# A nanobody against the strands of GldH

An arginine flanked by hydrophobic and acidic side chains marks a site on the strands of GldH, a gliding motility lipoprotein from Bacteroidota. All three CDR loops of the starting nanobody reach this residue.

Target sequence: MTNFLRLFFVVIGISLFSCDKNRVYDTYQTVPLVGWHKDSVMSFNLKNVDTITNYNLFINLRADQNYPYNNLFLETTISFPYGKEIVDTLEYKMAHPDGRLLGQGTGSLKESKLWLREEVRFPEQGQYTLKIKQLMRAQGEIEPLEYLPGITEIGVRIEQVTP

Starting nanobody: QVQLQESGGGLVQAGGSLRLSCAASGRTFSIYAMGWFRQAPGKEREFVAAIDYYFETIKYVDSVKGRFTISRDNSKNTVYLEMNSLKPEDTAVYYCGAATRFIRTLRDIRGYPYWGQGTQVTVSS

The predicted pose of the binder on its target:
């Protein structure tokens, strides 16, 4: 085994190890097989954050080939310890123009890491909660779908921003 | 729905100081963030500084760090840009922008649907 080949394995090993060192929170919840009900709230108690560090916030999801739409609308609610809340509607692209799902994976499941917030800090001491609801609608409908098929898991990921 | 009015621009010598103000009116309770952007002749409007009303995050473009300070009043309806050690390359029309939706990053001009008319800042050599 040459020294060049040994160096190559070391470089690959270092790269794989460094992928998750900034992760401070990464939690999924399972969506029922019948679909994600319009009134079903996925709630996440955020942990391992301080009031000084900047963080990147992501919504993670897993979708299968039963997901029938090119986009995904979510309602997010972030509840701060001292009582203020942010409620917003987010739109994410879920498919290529030809209809193939975006995300990572070679099987029936695709995993996506969706930007929520870049370089924010958590200025209040205490418990933060992030709640996520689906707001998908059929073409021309005002009300959300009662059950959204094809999302199997929804999660929240928080990464520390390196200075 | 949200109206913005900038003030405080003018002509100043290099090394001087100015304080810009941006007063918001209308549906101000919906404001998530306020930002300052600037546009020099022949250039695109670029990010200068922004303040987030919820996460209390403040961001600056690198070229103004240590010289410019963004702040807001206790009422949350007015933001300021204190500009010190001004340079000729700071010459531009300065615009105040407001975001009423959750935005991914304060630096992204596309997150600001509401704008003021702008105030001219001219820094002479």
């Amino acid at each position: 085994m040459t020294n060049f080949l040994r160096l190559f394995f070391v470089v690959i090993g270092i790269s794989l190890f460094s992928c998750d060192k900034n992760r401070v929170y990464d939690t999924y919840q399972t969506v029922p097989l019948v679909g994600w009900h319009k009134d079903s709230v996925m709630s996440f108690n955020l942990k391992n954050v301080d009031t000084i560090t900047n963080y990147n916030l992501f919504i993670n999801l897993r979708a299968d080939q039963n997901y029938p739409y090119n986009n995904l609308f979510l309602e997010t609610t972030i509840s701060f310890p001292y009582g203020k809340e942010i409620v917003d509607t987010l739109e994410y692209k879920m498919a290529h123009p030809d209809g193939r799902l975006l995300g990572q994976g070679t099987g029936s499941l695709k995993e996506s890491k969706l930007w929520l917030r870049e370089e924010v800090r958590f200025p209040e001491q205490g418990q933060y909660t992030l709640k996520i609801k689906q707001l998908m609608r059929a073409q021309g409908e005002i009300e959300p779908l009662e059950y959204l098929p094809g999302i199997t898991e929804i999660g929240v990921r928080i990464e520390q921003v390196t200075p | 729905q949200v109206q913005l009015q900038e003030s405080g621009g003018g002509l100043v010598q290099a090394g001087g100081s100015l304080r810009l103000s941006c007063a918001a009116s209308g549906r101000t309770f919906s404001i998530y963030a306020m930002g300052w952007f600037r546009q020099a002749p022949g250039k695109e409007r670029e990010f200068v500084a922004a303040i987030d009303y919820y996460f209390e995050t403040i961001k600056y473009v690198d070229s103004v760090k240590g010289r410019f300070t963004i702040s807001r009043d206790n009422s949350k309806n007015t933001v300021y840009l204190e500009m010190n050690s001004l340079k000729p390359e700071d010459t531009a029309v300065y615009y105040c922008g407001a975001a009423t939706r959750f935005i991914r990053t304060l630096r992204d001009i596309r997150g600001y649907p509401y704008w003021g008319q702008g105030t001219q800042v001219t820094v002479s050599s």

Every structure and binding outcome described here is a computer prediction, not a measurement. Each mutant is compared with the reference, the best design up to that point. Residues are numbered sequentially along each chain, without an antibody scheme, so the target's arginine is Arg117.

## CDR2 and CDR3 around the target's Arg117

With leucine in place of Phe55 in CDR2, predicted affinity falls sharply. The phenylalanine lies against the target's Ile78, Phe80, Ile86, Arg117, Val120 and Phe122, a mostly hydrophobic patch. Leucine keeps much of this packing and adds a backbone hydrogen bond to target Arg121, but it loses Ile78, and the binder's Thr57 and Phe102 lose hydrogen bonds. A broad ring probably fills the patch better than a branched chain.

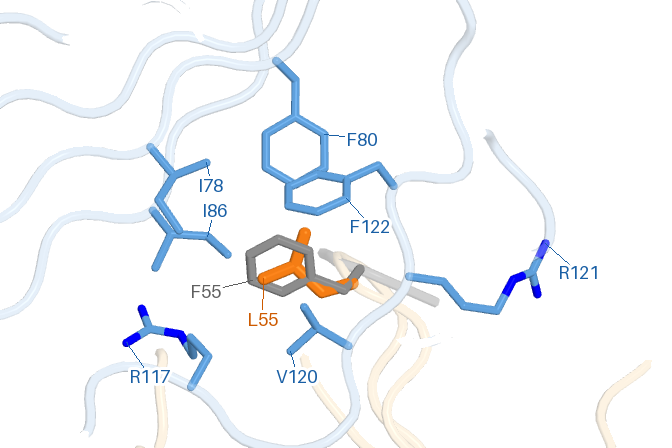
Leucine (orange) in place of Phe55 (gray), with target residues including Ile78, Phe80 and Ile86 in blue. These views use one predicted model apiece and draw its polar contacts as dashes; the text goes by what most predictions agree on, which may be fewer bonds.

Threonine in place of Arg104 in CDR3 is expected to hurt. Both residues touch the target's Trp115 and pair backbone to backbone with its Glu118, but only arginine forms a salt bridge with that glutamate. Losing the charge pair may contribute, as may the loss of a hydrogen bond from binder Ile103 to target Arg117.

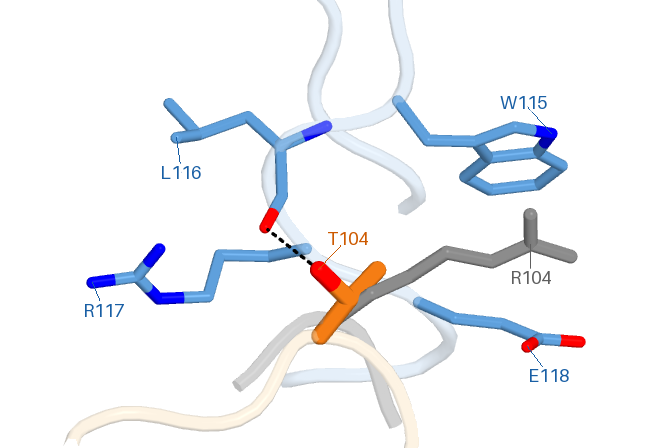
Threonine in place of Arg104, beside the target's Trp115, Arg117 and Glu118.

Tyrosine in place of Glu56 in CDR2 brings a large fall in predicted affinity. The glutamate rests on the target's Pro123, whereas the mutant cannot be placed reliably on GldH. A bulky ring may fit poorly here, though there are no contacts to confirm it.

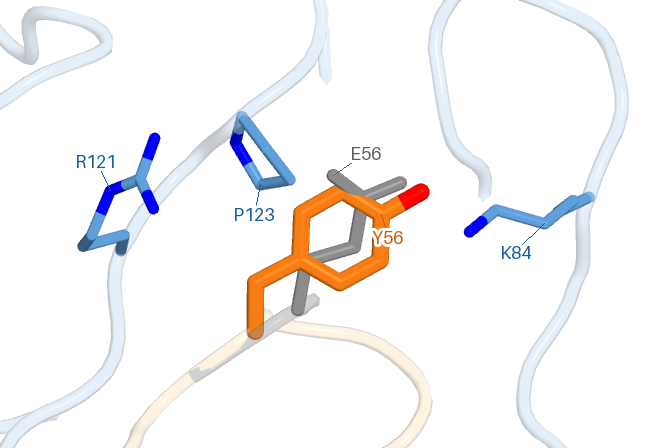
Tyrosine in place of Glu56, near the target's Lys84, Arg121 and Pro123.

Glutamate in place of Phe55 is expected to hurt badly. No dependable binding arrangement emerges, plausibly because the swap removes the ring and asks a carboxylate to shed water against the target's Phe80, Ile86 and Val120.

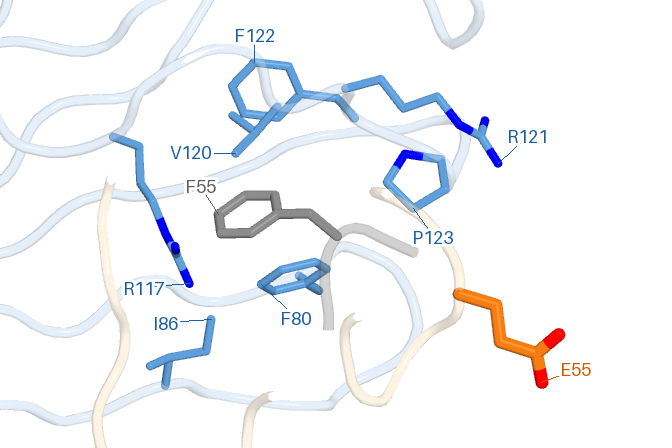
Glutamate in place of Phe55, overlaid on the reference pose with the target's Phe80, Ile86 and Val120.

With tyrosine in place of Phe102 in CDR3, predicted affinity rises. The ring still lies against the target's Asp88, Leu90, Leu116 and Arg117, and the tyrosine adds a hydrogen bond to the backbone of Leu116. Its hydroxyl seems to outweigh losses elsewhere, including the salt bridge from binder Asp52 to target Arg117. This mutant becomes the reference.

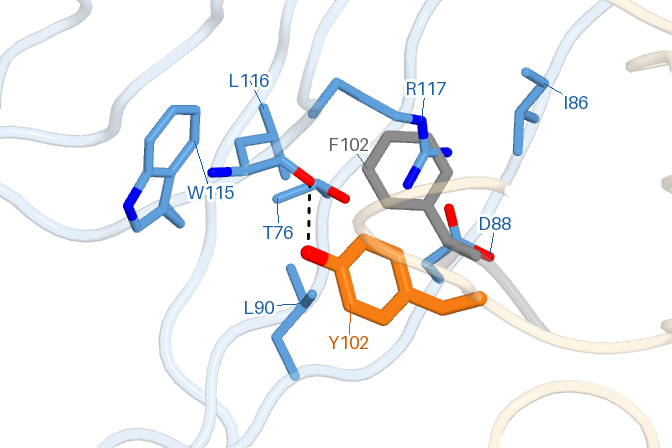
Tyrosine in place of Phe102, among the target's Asp88, Leu90, Leu116 and Arg117.

Combining histidine in place of Phe55 with aspartate in place of Tyr102 makes predicted affinity fall steeply. In the reference, both rings cover hydrophobic surface around the target's Arg117, while the mutant has no trustworthy pose. More polar side chains probably suit these surfaces poorly, but the effects of the two swaps cannot be separated.

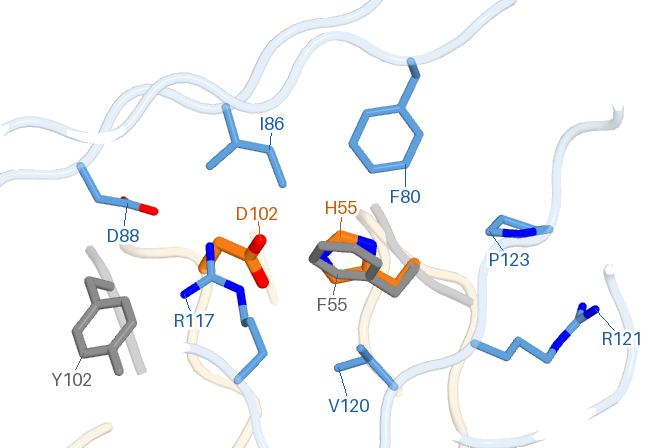
Histidine in place of Phe55 and aspartate in place of Tyr102, overlaid on the reference pose with the target's Phe80, Asp88 and Arg117.

## Polar contacts at the target's Arg121 and Asp88

Serine in place of Thr57 in CDR2 leaves predicted affinity about level. Either side chain hydrogen-bonds to the backbone of target Arg121. Threonine's contact with target Val120 disappears, as does the salt bridge from binder Lys59 to target Glu119, apparently at little cost. The reference keeps threonine.

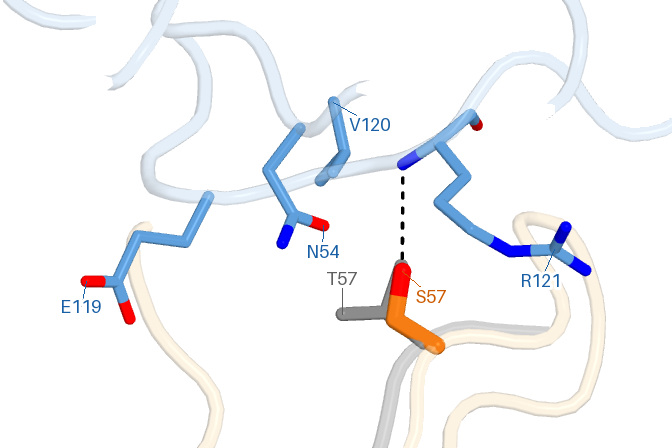
Serine in place of Thr57, near the target's Glu119, Val120 and Arg121.

Arginine in place of Tyr32 in CDR1 is expected to help. The tyrosine touches the target's Ile86 and hydrogen-bonds to its Arg117. The new arginine instead forms a salt bridge with target Asp88 and a hydrogen bond to the backbone of neighbouring Val87. These gains appear to outweigh having a positive charge close to Arg117, and Arg32 joins Tyr102 in the reference.

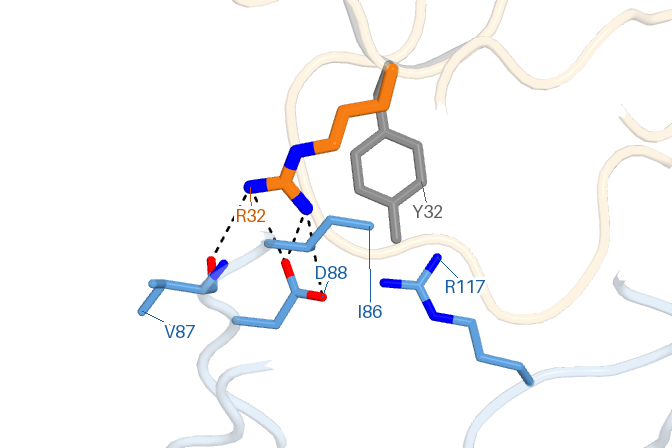
Arginine in place of Tyr32, with the target's Ile86, Val87, Asp88 and Arg117.

A mutant with phenylalanine in place of Arg32 and histidine in place of Tyr102 shows a large drop in predicted affinity. Phenylalanine gives up the bonds to the target's Val87 and Asp88 and only grazes its Ile86, while histidine retains the tyrosine's contacts. The pattern points toward position 32, although neither swap is tested alone.

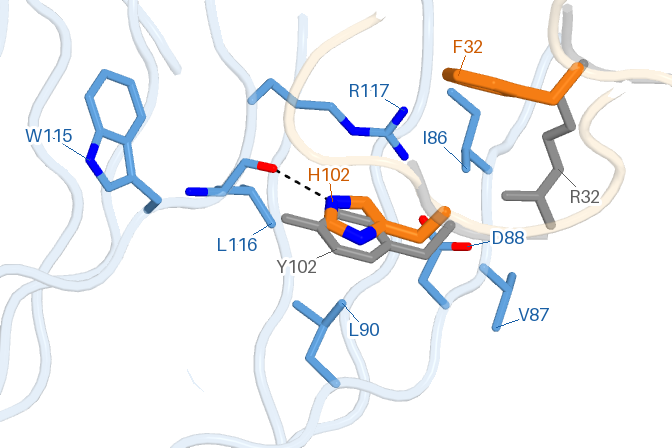
Phenylalanine in place of Arg32 and histidine in place of Tyr102, with the target's Ile86, Asp88, Leu116 and Arg117.

## The hydrophobic patch and its rim

Glycine in place of Phe55 is expected to hurt severely. The reference ring contacts the target's Phe80, Ile86, Arg117, Val120 and Arg121, and without it the nanobody finds no convincing position. Glycine presumably leaves the patch uncovered and may also loosen CDR2.

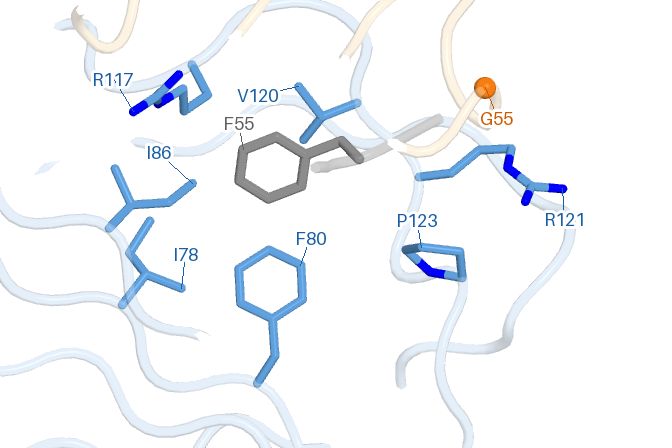
Glycine in place of Phe55, overlaid on the reference pose with the target's Phe80, Ile86 and Val120.

Predicted affinity falls with tryptophan in place of Glu56. In this reference, the glutamate touches the target's Pro123 and forms a salt bridge with its Arg121. Tryptophan keeps only the proline contact, and binder Tyr54 loses its backbone hydrogen bond to target Lys84. As with tyrosine, a large neutral ring seems less suited to this rim than an acid.

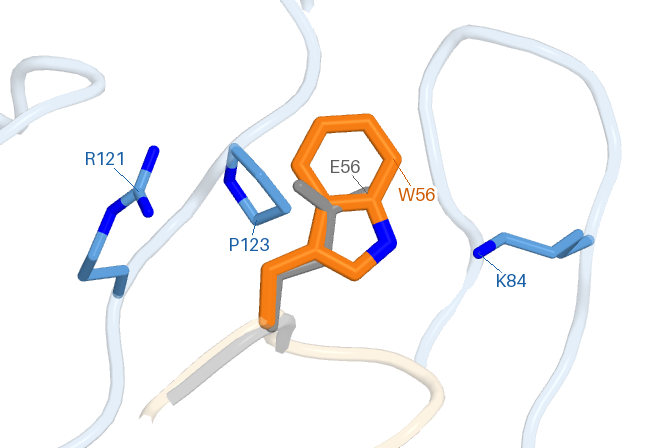
Tryptophan in place of Glu56, near the target's Lys84, Arg121 and Pro123.

Glutamate in place of Phe55, now in a binder carrying Arg32 and Tyr102, again sends predicted affinity far down. No reliable complex results, which suggests that the improved contacts elsewhere cannot make up for exchanging the ring on the hydrophobic patch for a charge.

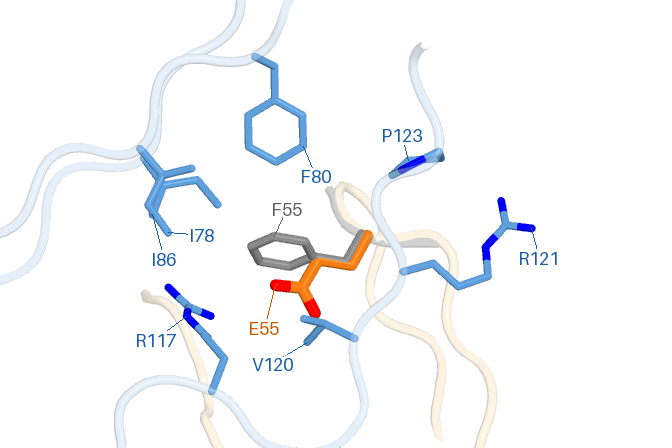
Glutamate in place of Phe55, overlaid on the reference pose with the target's Ile78, Phe80, Ile86 and Arg117.

## Along the target from Leu116 to Arg121

Together, serine in place of Thr57 and serine in place of Thr105 raise predicted affinity. Ser57 keeps the hydrogen bond to the backbone of target Arg121, and Ser105 in CDR3 still touches target Glu118. Nearby, binder Glu56 trades its salt bridge with Arg121 for a backbone hydrogen bond, and binder Lys59 trades its salt bridge with target Glu119 for a hydrogen bond to target Asn54. These exchanges do not clearly explain the gain. Ser57 alone makes little difference in an earlier reference and Ser105 is never isolated, so the credit goes to the pair, and both are carried forward.

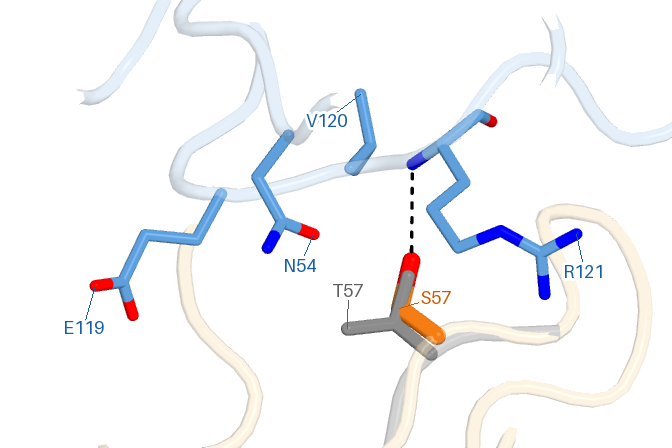
Serine in place of Thr57, with the target's Asn54, Glu119, Val120 and Arg121.

Threonine in place of Ile58, paired with phenylalanine in place of Tyr102, is expected to hurt. Position 58 in CDR2 makes no lasting contact with GldH in either form. Phenylalanine preserves the ring packing but loses the hydrogen bond to the backbone of target Leu116. This agrees with the earlier gain from tyrosine, though an indirect effect of Thr58 remains possible.

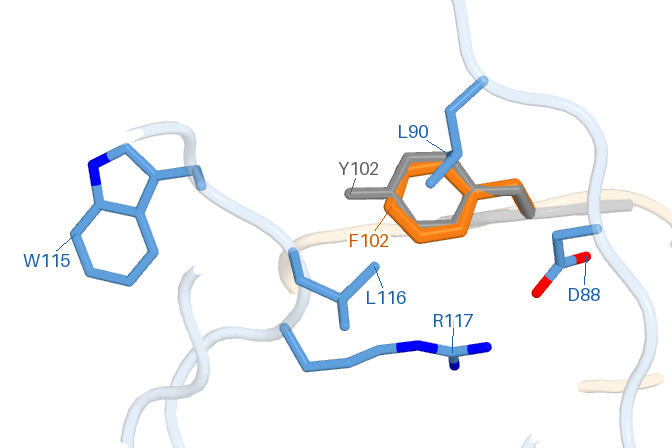
Phenylalanine in place of Tyr102, among the target's Asp88, Leu90, Leu116 and Arg117.

With tyrosine in place of Arg107 in CDR3, predicted affinity is essentially unchanged. A salt bridge to the target's Glu119 gives way to packing and a hydrogen bond with the same residue. Binder Lys59 regains its salt bridge to Glu119, while binder Arg104 loses its own to target Glu118. The changes may roughly cancel, and the reference keeps arginine.

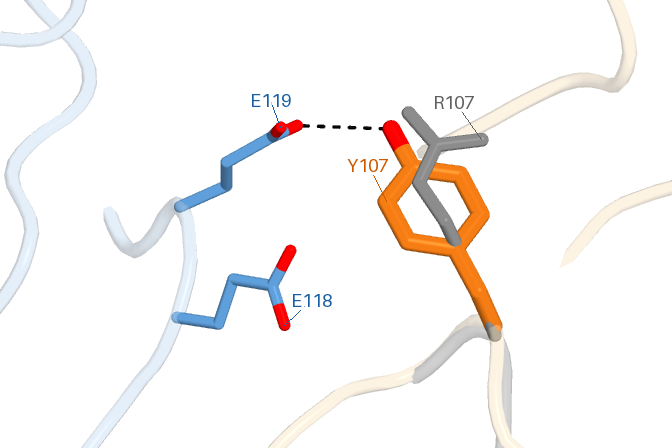
Tyrosine in place of Arg107, beside the target's Glu118 and Glu119.

## The whole interface

The best design overall has arginine in place of Tyr32, serine in place of Thr57, tyrosine in place of Phe102 and serine in place of Thr105. Its predicted affinity is far above that of the starting nanobody, and its interface is modelled with confidence.

Final nanobody: QVQLQESGGGLVQAGGSLRLSCAASGRTFSIRAMGWFRQAPGKEREFVAAIDYYFESIKYVDSVKGRFTISRDNSKNTVYLEMNSLKPEDTAVYYCGAATRYIRSLRDIRGYPYWGQGTQVTVSS

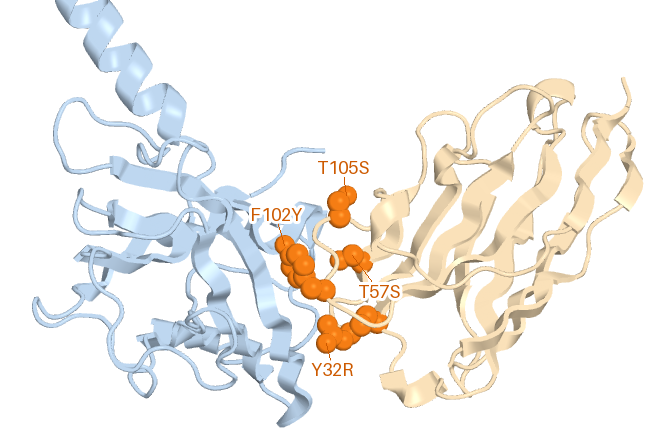
The final complex, with GldH in pale blue, the nanobody in pale orange and the side chains that differ from the start as orange spheres.

The predictions favor a binder built on two aromatic rings around the target's Arg117. Phenylalanine at position 55 covers the target's Phe80, Ile86 and Val120, while tyrosine at 102 lies against its Leu90 and Leu116 and hydrogen-bonds to the backbone. Around these rings, they favor arginines at 32 and 104, facing the target's Asp88 and Glu118 respectively, along with glutamate at 56 and serines at 57 and 105 as a pair. Position 107 accepts either arginine or tyrosine against target Glu119. The swaps to avoid, by these predictions, are a smaller or charged residue at 55, a bulky aromatic at 56, and those that remove the positive charge at 32 or 104 or the hydroxyl at 102.